The target is a glycosyltransferase family 4 protein from Pseudomonas aeruginosa.

Target sequence: MSSSDLVRHVQVLKEQGVFVVIYAGAHGEPNALEGLVRSAGLLRERGASIRIILVGKGECKEQLKAIAAQDASGLVEFFDQQPKETIMAVLKLASAGYISLKSEPIFRFGVSPNKLWDYMLVGLPVIFACKAGNDPVSDYDCGVSADPDAPEDITAAIFRLLLLSEDERRTMGQRGRDAVLEHYTYESLALQVLNALADGRAA

Starting nanobody, numbered sequentially rather than by an antibody scheme: EVQLVESGGGLVQAGESLRLSCAASGSIFSRYPVGWYRQPPGKQREGVAAIARDGATVYAESVKGRFAISKANAKNTVYLQMNSLRPEDTAVYYCKVATNTAVYWGQGTQVTVSS

The two are predicted to dock like this:
Amino acid sequence: MSSSDLVRHVQVLKEQGVFVVIYAGAHGEPNALEGLVRSAGLLRERGASIRIILVGKGECKEQLKAIAAQDASGLVEFFDQQPKETIMAVLKLASAGYISLKSEPIFRFGVSPNKLWDYMLVGLPVIFACKAGNDPVSDYDCGVSADPDAPEDITAAIFRLLLLSEDERRTMGQRGRDAVLEHYTYESLALQVLNALADGRAA
Amino acid sequence: EVQLVESGGGLVQAGESLRLSCAASGSIFSRYPVGWYRQPPGKQREGVAAIARDGATVYAESVKGRFAISKANAKNTVYLQMNSLRPEDTAVYYCKVATNTAVYWGQGTQVTVSS
Repeated sequence: MSSSDLVRHVQVLKEQGVFVVIYAGAHGEPNALEGLVRSAGLLRERGASIRIILVGKGECKEQLKAIAAQDASGLVEFFDQQPKETIMAVLKLASAGYISLKSEPIFRFGVSPNKLWDYMLVGLPVIFACKAGNDPVSDYDCGVSADPDAPEDITAAIFRLLLLSEDERRTMGQRGRDAVLEHYTYESLALQVLNALADGRAA
Repeated sequence: EVQLVESGGGLVQAGESLRLSCAASGSIFSRYPVGWYRQPPGKQREGVAAIARDGATVYAESVKGRFAISKANAKNTVYLQMNSLRPEDTAVYYCKVATNTAVYWGQGTQVTVSS
């Protein structure tokens, strides 16, 4: 499916009232996507109107497709890697963004800040399925947290987001966006002060 | 096609209880999650409680322990038992169902809690 086809597809889902969870990134063992895929079937058993969209590639992609076909038929859709601008357009249309890291000790050293920051910057509520040493989603109240290895826990977390009104989800996502923008503003101001002190000595 | 009608609202004193009902024109509560939402005066609409097809429930923190959602599938009705009411619970209360094709809202019932 082309880049323009993906954006149009997500637009149609949104118009139908379908809750769209997006993950854009690698489909490898550390990314722990099995829990999300299995949660789709559990959400259907609860009657939820949901679609999970996985964008990217990786060694686990065929295994994930097999799990989806067995446990979540029709609820999980796979797309090839997409340009950044297409991903950002899809994120602006989605209902929530998913990020996860496998719970095993070797994988507990944190999450990639780029993906998390992309979700927060567009004001997208985050499903934070990580047992990392920090949980910025809880810290900024910009999403929900879950155990990546427990499909039932992921299901409950998503159901909490489904309870929220559209306005509440927008406000939640805005808290994440504000946090990212404040971080950039603080770093910029700190650099300006340091540069001013250096110039004063040279003058 | 689907009609949702809320009832049970009214004026009560702080600390009292009310039970809201949402009746559906069809057997949709056995198939889809249903939620209660409220809009306080001058504020955005907010989620209160929801019950899934299998009976699993979720609550907003502000009402947890005071409110209980339940349903009677045979009567096509969902209930919200509201105990220990506070003035900040004053709002228009709505029920909502999201199907695979559409979202349906009731017209709302007013709850006013005086101190």

All structures and effects on binding described here are computed, not measured.

The first round tries A98P in the binder's CDR3, and predicted binding is far weaker. A98 has no stable contact with the target, yet with proline the nanobody cannot be placed reliably. The contacts do not explain this, though proline may distort the base of the loop.

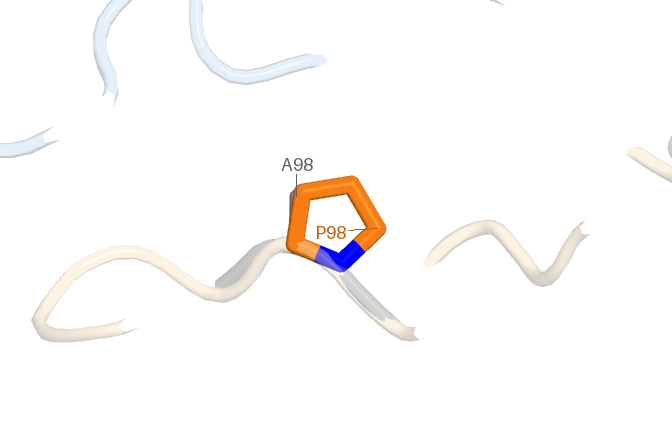
A98P overlaid on the earlier pose, with the old side chain gray, the new one orange and no target residue (otherwise blue) near enough to draw. Dashes in these pictures mark polar contacts in a single prediction; the text follows the consensus of the predictions, so the two can differ.

I51L, in CDR2, brings a large predicted loss. I51 only grazes target F159, and the leucine variant has no dependable binding mode. Moving the side chain's branch point may disturb the packing that supports CDR2.

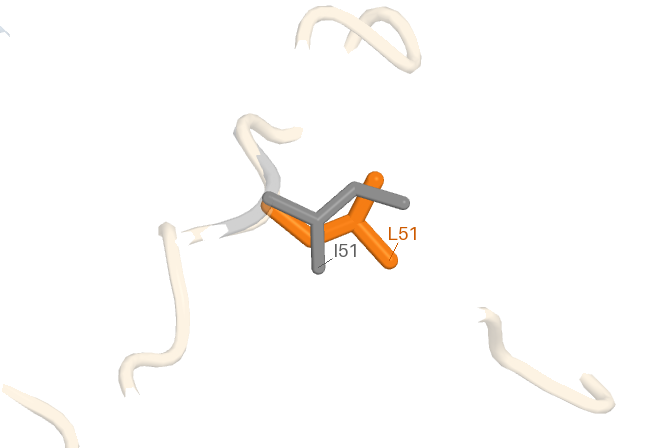
I51L, with no target residue close enough to show.

Next door, A50D is predicted to impair binding severely. A50 rests against target F159, whereas the aspartate variant yields no convincing complex. Burying a charge against an aromatic ring is probably too costly.

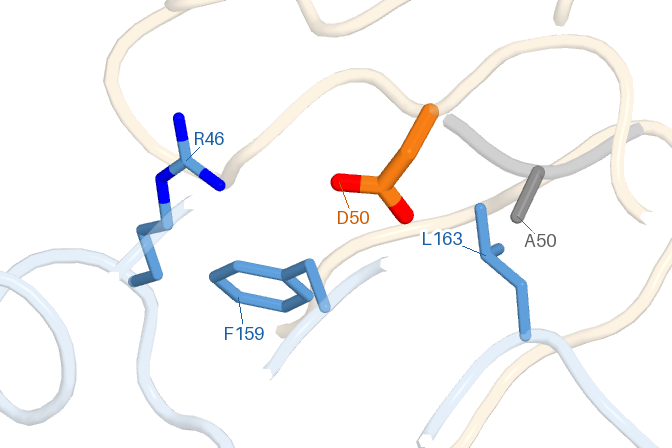
A50D with target R46, F159 and L163.

With N100F in CDR3, predicted binding is much weaker. N100 lightly touches target Q16 and S49, and with phenylalanine the binder's placement becomes uncertain. A bulky, nonpolar ring may fit poorly beside these polar residues.

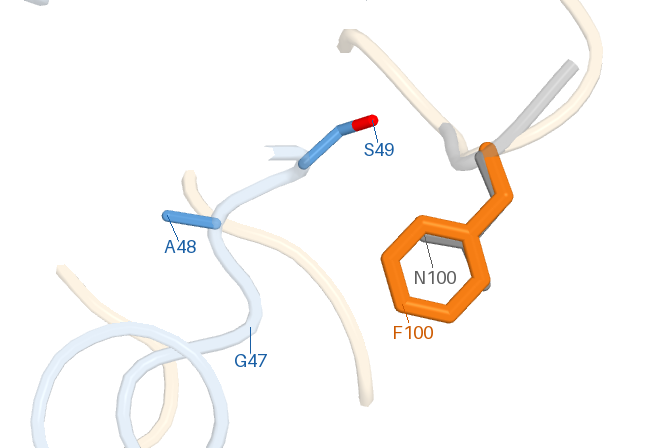
N100F on the earlier pose, beside target G47, A48 and S49.

The CDR2 mutation D54F gives a large predicted loss. D54 sits just within reach of target R46, and no reliable pose emerges once it is replaced. Even with so little contact, its negative charge may usefully attract the arginine.

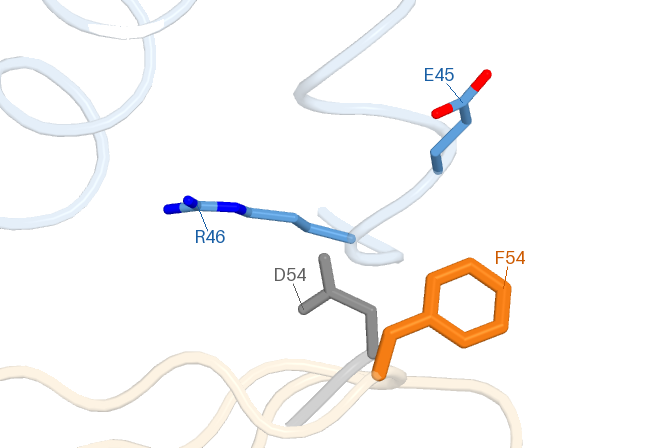
D54F on the earlier pose, near target E45 and R46.

At the same position, D54G is predicted to impair binding sharply. The light contact with target R46 again gives way to an uncertain complex. Since both a large residue and the smallest one fare badly, lost charge is a likelier cause than crowding.

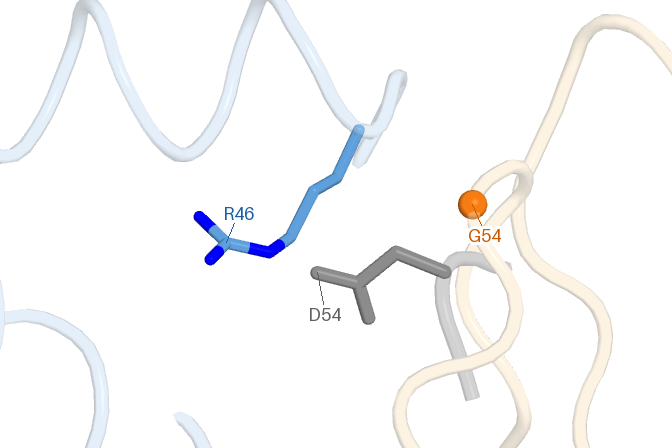
D54G beside target R46.

The next round tests A102G in CDR3, and predicted binding is weaker. A102 brushes target Q16, while glycine keeps no steady contact. Elsewhere, binder Q44 loses its hydrogen bond to target T171. The methyl group may help hold the loop in shape.

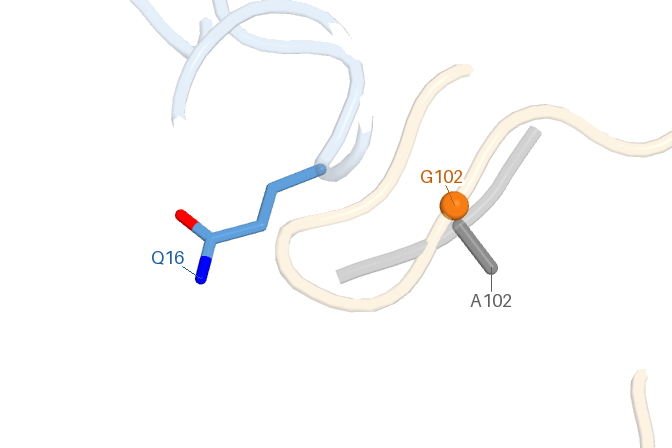
A102G with target Q16.

A102Y also produces a predicted loss. The glancing contact with target Q16 becomes a hydrogen bond between the two backbones, so the contacts do not account for the result. Such a bond makes no use of the tyrosine ring. The starting design remains the running best.

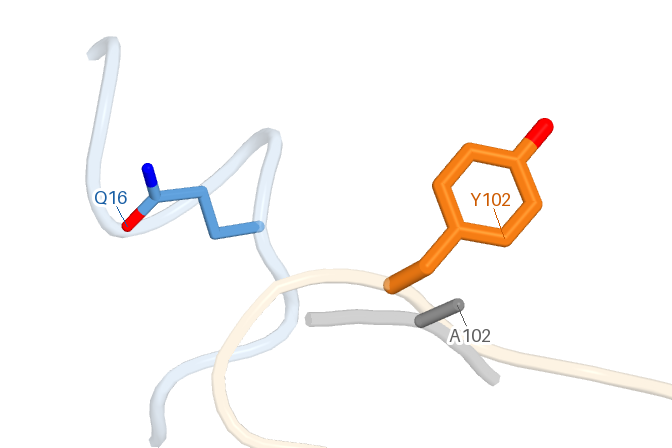
A102Y next to target Q16.

In CDR1, P33A is predicted to improve binding. P33 lies against target G47, A48 and F159. Alanine keeps the F159 contact and forms a backbone-to-backbone hydrogen bond with target G47, while binder V103 comes to rest on target G17. Unlike proline, alanine has a backbone NH to donate, which plausibly lets it pair with this target loop. P33A is carried forward.

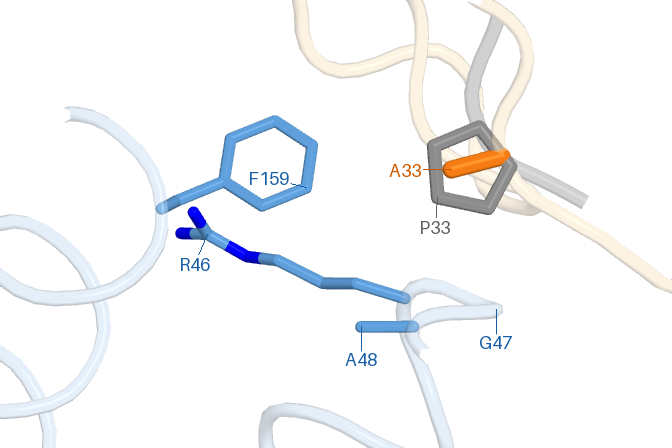
P33A among target R46, G47, A48 and F159.

Added to that design, N100G yields a predicted gain. In the running best, N100 forms a hydrogen bond with target S49, and glycine bonds to the same serine through its backbone. The backbone of binder A98 also gains a bond to S49, as that of binder T99 loses one. Glycine may let CDR3 turn its main chain toward the serine, an approach that phenylalanine's bulk could obstruct. N100G joins P33A in the running best.

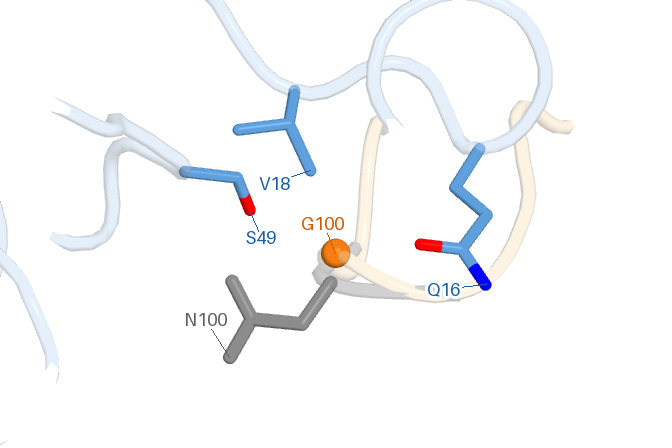
N100G with target Q16, V18 and S49.

With A52G in CDR2, predicted binding is stronger. A52 packs against target R46 and F159, and glycine only skims them. Its neighbours gain, however: binder D54 and A56 now pack against R46, and D54 forms a salt bridge with it. Removing the methyl group seems to let the loop close around the arginine. The running best now carries P33A, A52G and N100G.

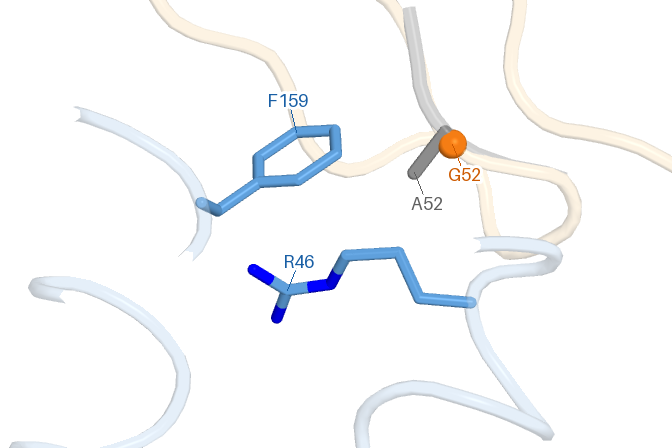
A52G beside target R46 and F159.

On this background, D54T leads to a large predicted loss. D54 supplies both packing and a salt bridge to target R46, and the threonine variant cannot be positioned with confidence. Threonine is polar but neutral, which suggests that hydrogen-bonding ability alone cannot replace the charge.

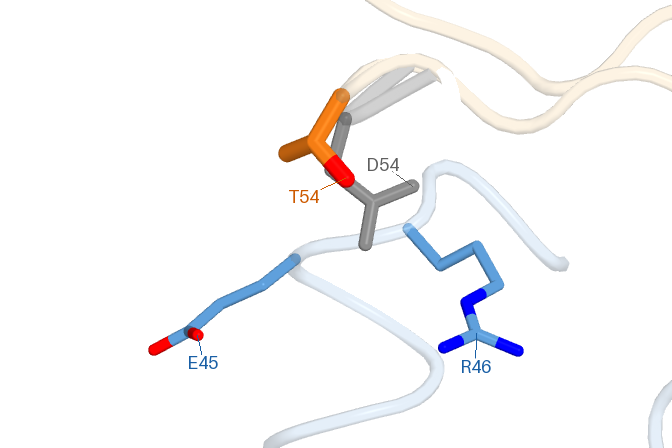
D54T overlaid on the earlier pose, with target E45 and R46.

G52E makes predicted binding far weaker. Glycine makes only faint contact with target R46 and F159, and glutamate leaves no credible bound arrangement. An acid near an arginine might look attractive, but space probably matters more where even alanine is less favored than glycine.

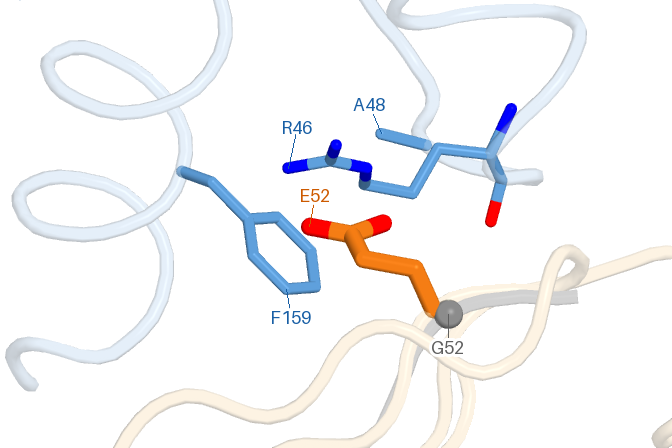
G52E on the earlier pose, among target R46, A48 and F159.

D54H is predicted to impair binding greatly. Aspartate's close ion pair with target R46 is no longer possible, and the complex becomes poorly defined. Histidine, like phenylalanine, glycine and threonine, lacks the negative charge that this position appears to need.

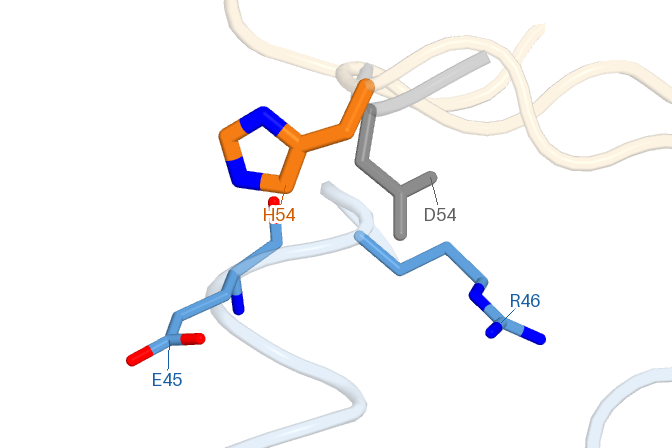
D54H on the earlier pose, beside target E45 and R46.

Back in CDR1, A33Q results in a predicted loss. Glutamine retains both the backbone hydrogen bond with target G47 and the packing against target F159, so the contacts offer no explanation. A longer, polar side chain may be harder to accommodate beside the ring. Alanine stays.

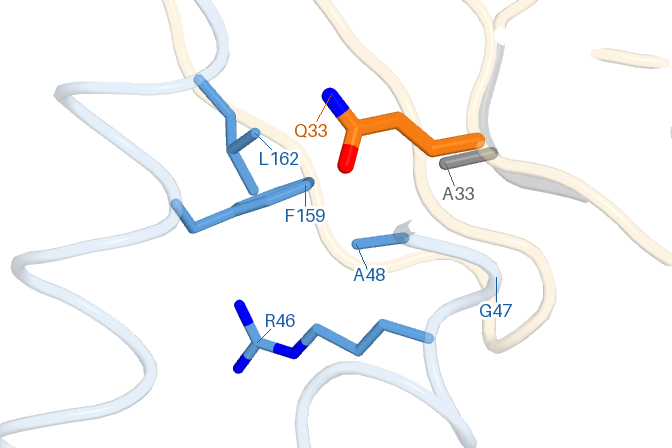
A33Q with target R46, G47, A48, F159 and L162.

The best design overall combines P33A, A52G and N100G. Its predicted binding is far stronger than that of the starting nanobody, and its interface is modelled with confidence.

Final sequence: EVQLVESGGGLVQAGESLRLSCAASGSIFSRYAVGWYRQPPGKQREGVAAIGRDGATVYAESVKGRFAISKANAKNTVYLQMNSLRPEDTAVYYCKVATGTAVYWGQGTQVTVSS

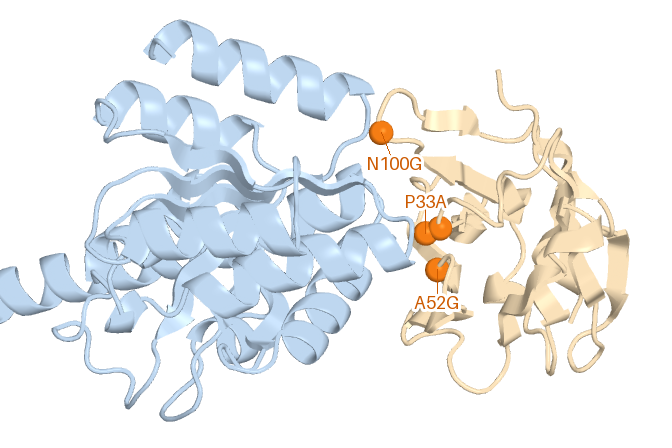
The whole final complex, with the target pale blue, the binder pale orange and side chains that differ from the start as orange spheres.

Against this target, the predictions favor small residues that bring the binder's backbone close to the surface. Alanine is preferred at binder position 33, where it bonds to the backbone of target G47 and touches F159. In CDR3, the backbones of A98 and G100 bond to target S49, and that of A102 pairs with target Q16.

Around target R46, the favored arrangement is aspartate at binder position 54 for the salt bridge and glycine at 52, apparently to make room. Binder R53 and A56 pack against the same arginine, and R53 also bonds to the backbone of target R44, E45 and R46. Target F159 is covered by the compact, nonpolar binder residues A33, A50 and V58, with V58 also reaching target R160 and L163.

The framework supplies the rest of the modelled interface. Binder Y37 bonds to the backbone of target L162 and L163, binder Q44 lies against target D167, and the backbones of binder R45 and G47 bond to target S165 and E168, respectively. Binder E46 sits close to the like charge of target E168. No round changes these framework residues, so their preferences remain untested.

The predictions argue against giving up the acid at binder position 54, adding one at 50 or 52, placing proline at 33 or 98, or putting larger side chains at 33, 100 or 102. They also favor keeping I51 over leucine and A102 over glycine, even though neither side chain does much to contact the target.